# Reviewing a nanobody against an allophanate hydrolase C-terminal domain

A helical histidine, able both to pack and to hydrogen-bond, stands out in an otherwise alanine-rich site on this target, a bacterial allophanate hydrolase C-terminal domain-containing protein.

Target sequence: MTYQEILLAVCGAHLSGMALNHQLTGLGAELRETTTTAADYQLYALNDLAPPRPGLQRVAEGTGHAIEVEIWALSPAAFGAFVAAIPVPMAIGMNRLIDGRWVKGFVAEPIALGQAEDISRSGGWRGYCAALTHSNGEMK

Starting nanobody: QVQLVESGGGLVQPRGSLRLSCAASGFTSEIHYMSWYRQAPGKEREMVSTILISNGETNYSDSVKGRFTISRDNAKNTVYLHMNSLKPEDTAVYYCNAGARHPYPWGQGTQVTVSS

This is the structural model for those sequences.
């Protein structure tokens, strides 16, 4: 039997090398590419979640940032199991990529973002986390 | 309280067999998949096998395909890892993990040692 794979964009804790990547690889997901969103996004740090992760929000076209994402492929059943296990305040919506494709991907519920630090200038969660480990207060 | 408890580890000779168990408690109706991982000393934790609750679909790492089998009991709160043809490189602490809306913390794991 042939499965049609479903592509999922991830931008945070599910990136390769990050704390929740095992949730993708454990479901048999395979990395297809690393790219960015269109410049239509804001990225926020949700540091009070365990593990910490970002919230991605789409904003008016051309008024945001391009955010690093990885595109992972899952079977339909694995995708269903993955999505069913997503906790509040995370959701799956559509992410517009720099090349114009729309891919299923993480978004955050707006209620989670009001007190969250805007980290869009980092260009992504990987860059933000790396800067925290090397900064002597610069990320404040 | 959400919890995963692994058991069934032990010392076994090469080419031997062992069955691990993972019992889940707390919000178990929200579990959508369950997985086995392992971690050998000085190495990163790696995926071993996963089973989907909805349809029983399984996935295995290449290092264990054909030797290990993941299964569930009829109550669907317990998963097993049937390990056959064990090798010294299978020596590790084995951990259970669950995909659920209410996250399950990693358990303490169960040690499997295959004598060399």

All structures and binding outcomes here are computed, and none has been measured. Numbering is sequential along each chain and follows no antibody scheme.

At the start, the binder's framework residues Tyr37 and Trp106 meet that histidine, target His22, while the loops CDR1, CDR2 and CDR3 reach the surface around target Gly26 and from Ser75 to Pro87. Each trial alters the template, meaning the best design so far.

## 1. Positions 33 and 99

The binder takes histidine in place of Tyr33, which rests on target Leu27 and Ala81 from CDR1, and alanine in place of Gly99, which grazes target Ala85 from CDR3. The variant's predicted affinity sinks far below the template's. No reliable bound structure emerges, so either a smaller, more polar ring or crowding at 99 could be responsible.

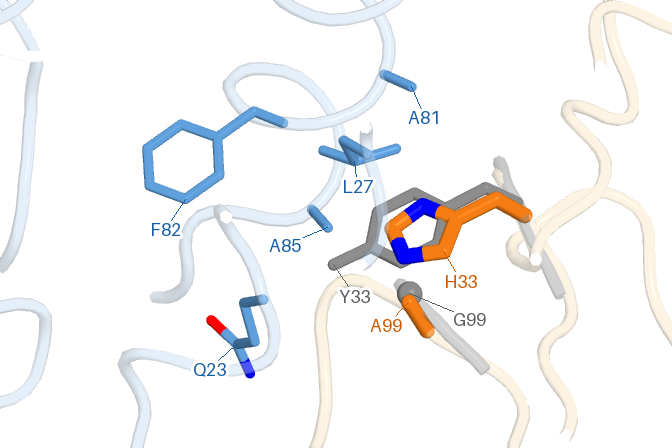
Histidine in place of Tyr33 and alanine in place of Gly99, with old side chains gray, new ones orange, and target residues, including Leu27, Ala81 and Ala85, blue. Here and below, any dashes link polar atoms that lie close in one sampled model; the description keeps to bonds found in a majority of the models.

## 2. Position 50

Lysine goes in place of Thr50, a CDR2 residue that lies against target Gly26 and hydrogen-bonds to its backbone. After this substitution, computed affinity is much lower. The binder cannot be placed with confidence, perhaps because a long, charged chain does not fit so near the target backbone.

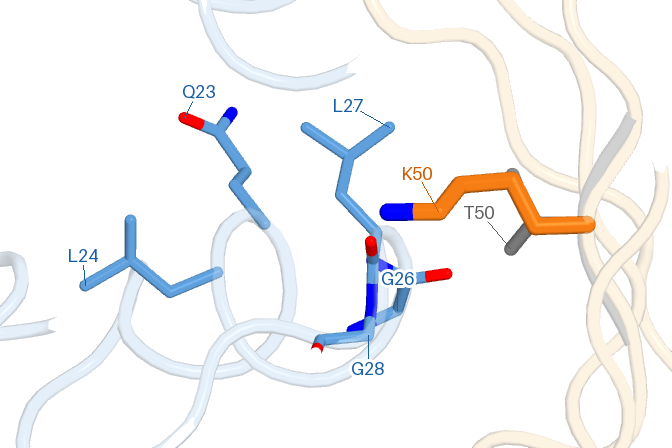
Lysine in place of Thr50, overlaid on the template's pose, near target Gly26 and Leu27.

## 3. Positions 57 and 101

This trial puts phenylalanine in place of Glu57, CDR2's hydrogen-bond partner for target Ser75, and isoleucine in place of Arg101, which leans on target Pro87 from CDR3. The predicted consequence is greatly weakened binding. Ile101 touches target Ala85 and Pro87, while Phe57 finds no lasting partner. The lost hydrogen bond may matter, though neither substitution is tested alone.

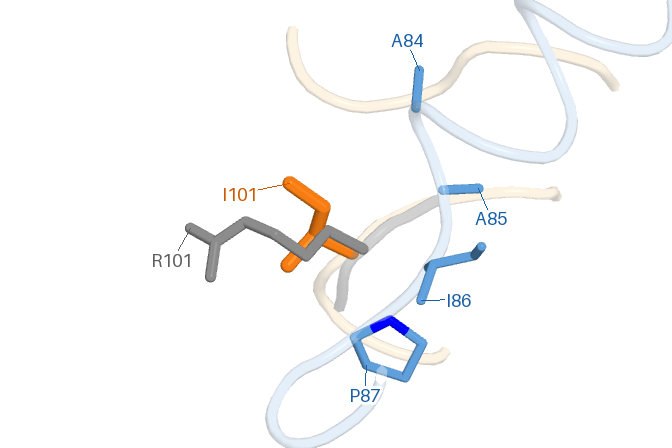
Isoleucine in place of Arg101, with target Ala85 and Pro87.

## 4. Positions 55 and 104

CDR2 takes alanine in place of Asn55, which brushes target Ala77, and CDR3 takes glutamate in place of Tyr104, which has no consistent contact. Put simply, this binder is expected to stick more tightly, and it becomes the template. Glu104 hydrogen-bonds to target His22 and Gln23 and lies against the histidine, while Ala55 remains peripheral. A carboxylate suits these hydrogen-bond donors and plausibly helps, but the gain belongs to the pair.

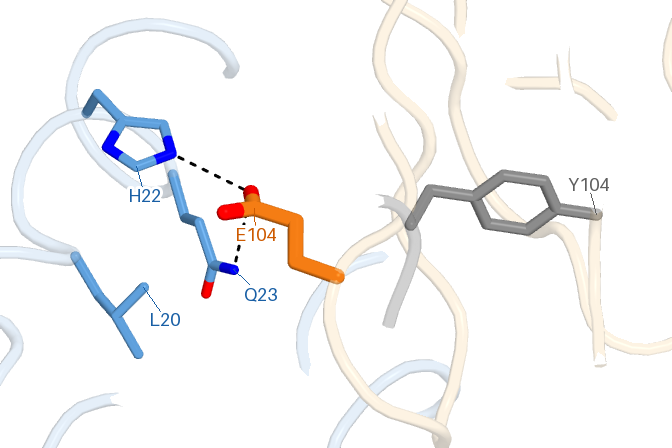
Glutamate in place of Tyr104, with target Leu20, His22 and Gln23.

## 5. Position 52

Tyrosine goes in place of Leu52, which nestles against target Ala77, Ala78 and Ala81 from CDR2. Once it is in the sequence, predicted affinity is far lower. No dependable complex results, possibly because the rigid ring is too long for this close approach to the helix.

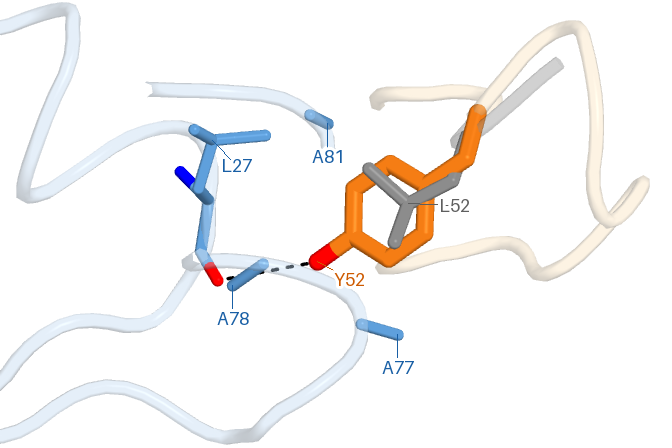
Tyrosine in place of Leu52, with target Ala77, Ala78 and Ala81.

## 6. Positions 32 and 104

The binder takes methionine in place of His32 and tyrosine in place of Glu104, the partner of target His22 and Gln23. His32, in CDR1, covers target Ala81, Ala84 and Ala85 and hydrogen-bonds to the Ala84 backbone. The variant's modelled affinity falls far below the template's. Met32 keeps the packing without the bond, and Tyr104 is disengaged, suggesting that packing alone cannot replace the polar contacts.

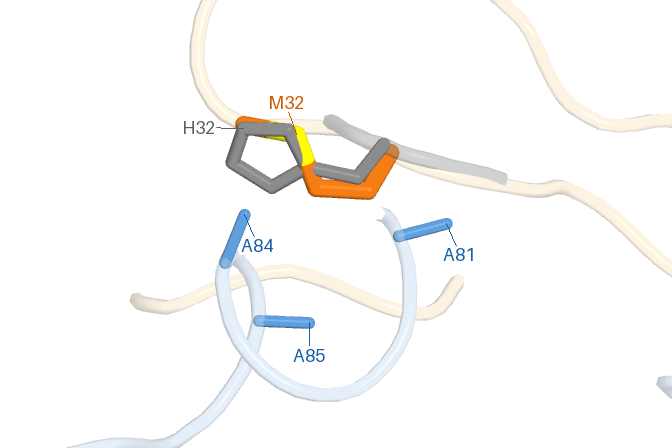
Methionine in place of His32, with target Ala81, Ala84 and Ala85.

## 7. Positions 33 and 52

Aspartate goes in place of Tyr33 and arginine in place of Leu52. Together the old residues cover target Leu27, Ala77, Ala78 and Ala81. After these substitutions, predicted affinity is much lower. The binding arrangement is uncertain, but burying charges against this nonpolar patch would likely be costly.

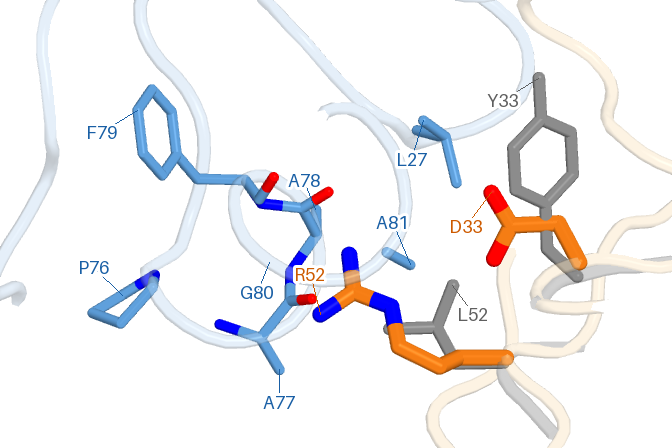
Arginine in place of Leu52 and aspartate in place of Tyr33, overlaid on the template's pose, near target Leu27, Ala77 and Ala81.

## 8. Positions 55 and 100

This trial puts proline in place of Ala55 and, in CDR3, glycine in place of Ala100. The alanines skim target Ala77 and Ala85, respectively. The computed consequence is much weaker binding. Pro55 settles against Ala77 and Gly100 still skims Ala85, so contacts do not explain the loss. Altered loop geometry might.

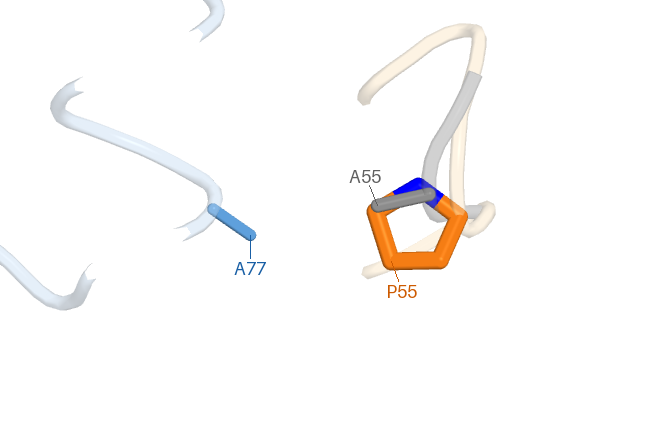
Proline in place of Ala55, with target Ala77.

## 9. Positions 99 and 104

Serine goes in place of Gly99, beside target Ala85, and histidine in place of Glu104, which bonds to target His22 and Gln23. Put simply, the binder is predicted to hold far less tightly. His104 only grazes Gln23 and Ala85, and Ser99 adds no contact. Binder His32 and Tyr37 lose their bonds to the target backbone, although Tyr37 gains one to the His22 side chain. The disturbance seems to spread beyond CDR3.

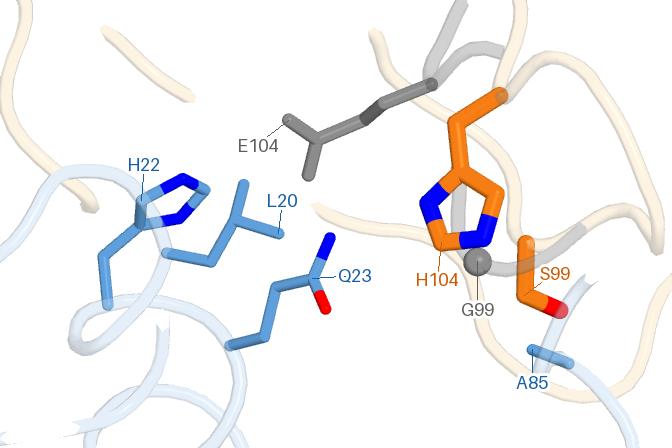
Histidine in place of Glu104 and serine in place of Gly99, with target His22, Gln23 and Ala85.

## 10. Position 99

The only substitution is valine in place of Gly99, which scarcely reaches target Ala85. Once valine is present, expected affinity is lower. Val99 presses on target Gln23, binder Tyr33 bonds to that residue's backbone, and binder Trp106 meets target His22. These added contacts do not explain the decline; the loop may need glycine's compactness or backbone freedom.

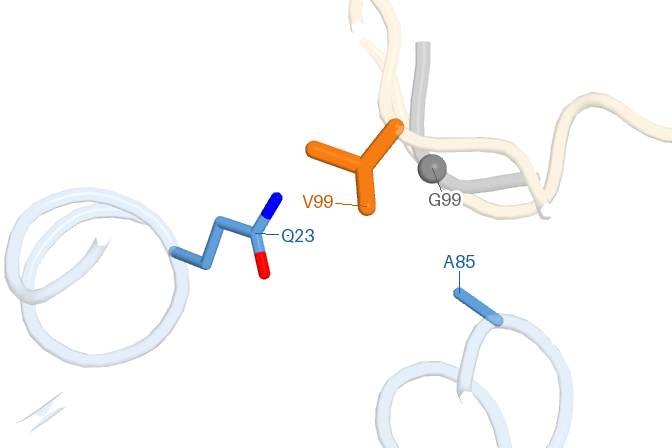
Valine in place of Gly99, with target Gln23 and Ala85.

## 11. Positions 99 and 102

CDR3 takes valine in place of Gly99 and tyrosine in place of His102, where the old residues lightly touch target Ala85 and Pro87, respectively. The variant's predicted affinity drops below the template's. The contacts gained in trial 10 recur, and Tyr102 has no stable partner, so valine probably accounts for the loss.

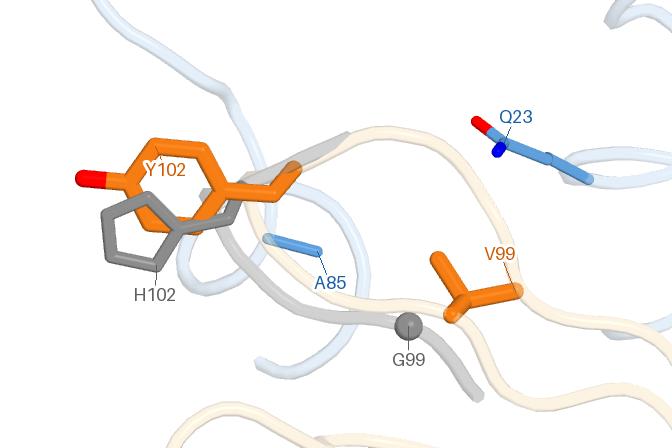
Valine in place of Gly99 and tyrosine in place of His102, with target Gln23 and Ala85.

## 12. Position 55

Valine goes in place of Ala55, at the fringe of target Ala77. After this substitution, computed affinity is about the same, and the template keeps alanine. Val55 is equally peripheral, which probably leaves room for its extra bulk.

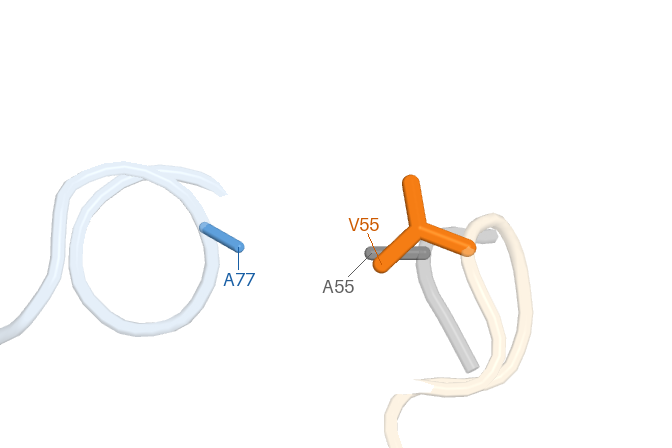
Valine in place of Ala55, with target Ala77.

## 13. Positions 32 and 102

The binder takes isoleucine in place of His32, which spans target Ala81, Ala84 and Ala85, and asparagine in place of His102, which brushes target Pro87. The predicted consequence is weakened binding. Asn102 now rests on Pro87 and binder Trp106 on target His22, but Ile32 gives up Ala85 and the Ala84 backbone bond, and binder Tyr33 leaves Ala81. A looser hold on this helix is a likely cause.

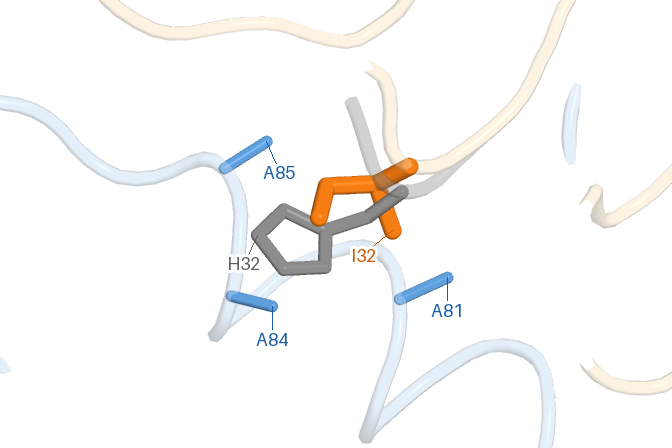
Isoleucine in place of His32, with target Ala81, Ala84 and Ala85.

## 14. Positions 52 and 99

Tyrosine goes in place of Leu52, which contacts target Ala77, Ala78 and Ala81, and phenylalanine in place of Gly99, near target Ala85. Put simply, this binder is expected to stick much less tightly. It has no trustworthy placement, consistent with trial 5, where Tyr52 alone has that effect.

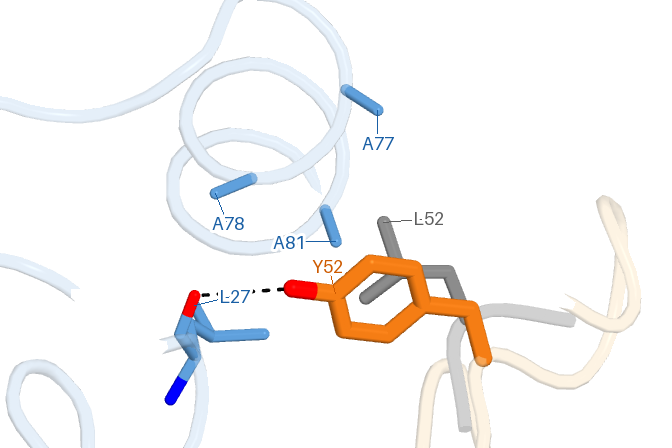
Tyrosine in place of Leu52, with target Leu27, Ala77, Ala78 and Ala81.

## 15. Positions 33 and 102

This trial puts tryptophan in place of Tyr33, which rests on target Leu27 and Ala81, and tyrosine in place of His102, which skims target Pro87. Once both are in the sequence, predicted affinity is higher, and the variant becomes the template. Trp33 keeps the old contacts and adds target Gln23, Phe82 and Ala85, while Tyr102 has no regular partner. The broader ring probably bridges the two helices better, though it is not tested alone.

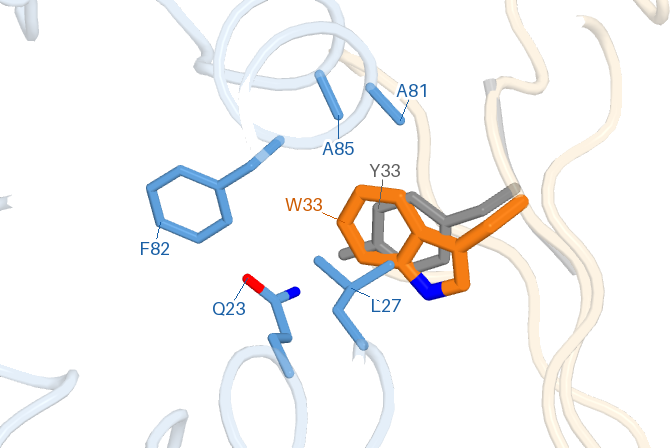
Tryptophan in place of Tyr33, with target Gln23, Leu27, Ala81, Phe82 and Ala85.

## 16. Position 99

With Trp33 present, valine goes in place of Gly99, which still grazes target Ala85. The variant's modelled affinity sinks far below the template's. Val99 only brushes target Gln23 and Ala85, and binder His32 loses target Ala81. Valine may now compete for space with tryptophan, which would explain the steeper penalty.

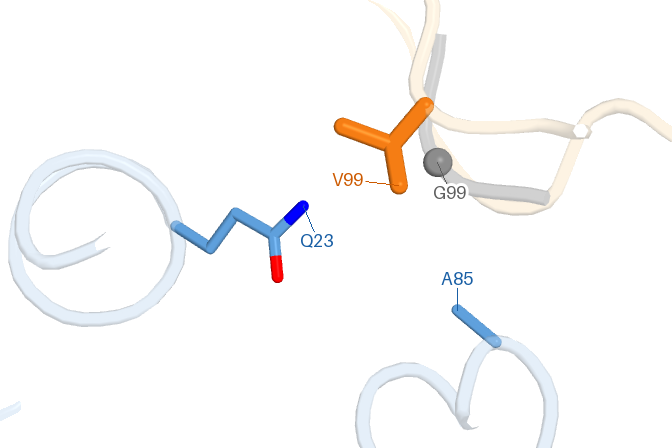
Valine in place of Gly99, with target Gln23 and Ala85.

## 17. Position 100

Glycine goes in place of Ala100, which lightly touches target Ala85. After this substitution, predicted affinity is higher, and the variant becomes the template. Gly100 remains marginal, but binder Tyr37 gains a hydrogen bond to target His22, Leu52 meets target Ala81, and Tyr102 reaches target Leu20. A more flexible CDR3 may let the interface settle. This casts suspicion on proline in trial 8, although the templates differ.

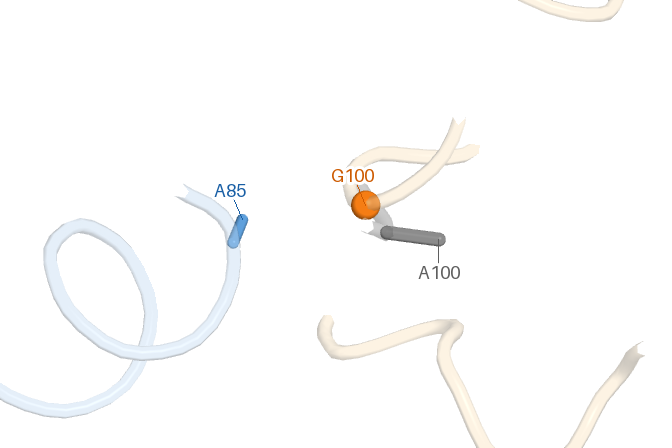
Glycine in place of Ala100, with target Ala85.

## What this target wants

The best design comes from trial 17. It carries Trp33, Ala55, Gly100, Tyr102 and Glu104, and is predicted to bind far better than the start.

Final sequence: QVQLVESGGGLVQPRGSLRLSCAASGFTSEIHWMSWYRQAPGKEREMVSTILISAGETNYSDSVKGRFTISRDNAKNTVYLHMNSLKPEDTAVYYCNAGGRYPEPWGQGTQVTVSS

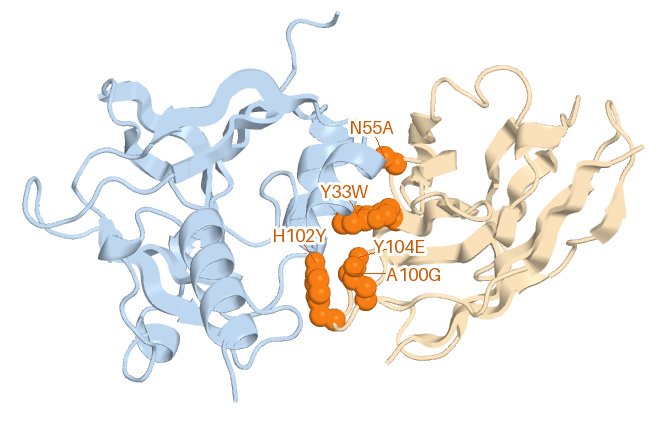
The final complex, with the target pale blue, the binder pale orange, and side chains that differ from the start as orange spheres.

The predictions favor a fitted nonpolar center: a broad aromatic at binder position 33 over target Leu27, Ala81, Phe82 and Ala85, and leucine at 52 against target Ala77 and Ala81.

Around it they favor hydrogen bonds, often to exposed backbone. Binder His32 bonds to target Ala84, Thr50 and Asn59 to target Gly26, and Glu57 to target Ser75. Target His22 is held by binder Tyr37, Glu104 and Trp106, and target Gln23 bonds to Glu104 and, in the final model, Tyr102. Glycine is preferred at binder positions 99 and 100, while 55 accepts alanine or valine.

The predictions disfavor lysine at 50, tyrosine at 52 and valine at 99, even when that valine adds contacts. Less directly, paired substitutions argue against charges in the nonpolar center, proline at 55, and giving up the hydrogen bonds at 32, 57 or 104.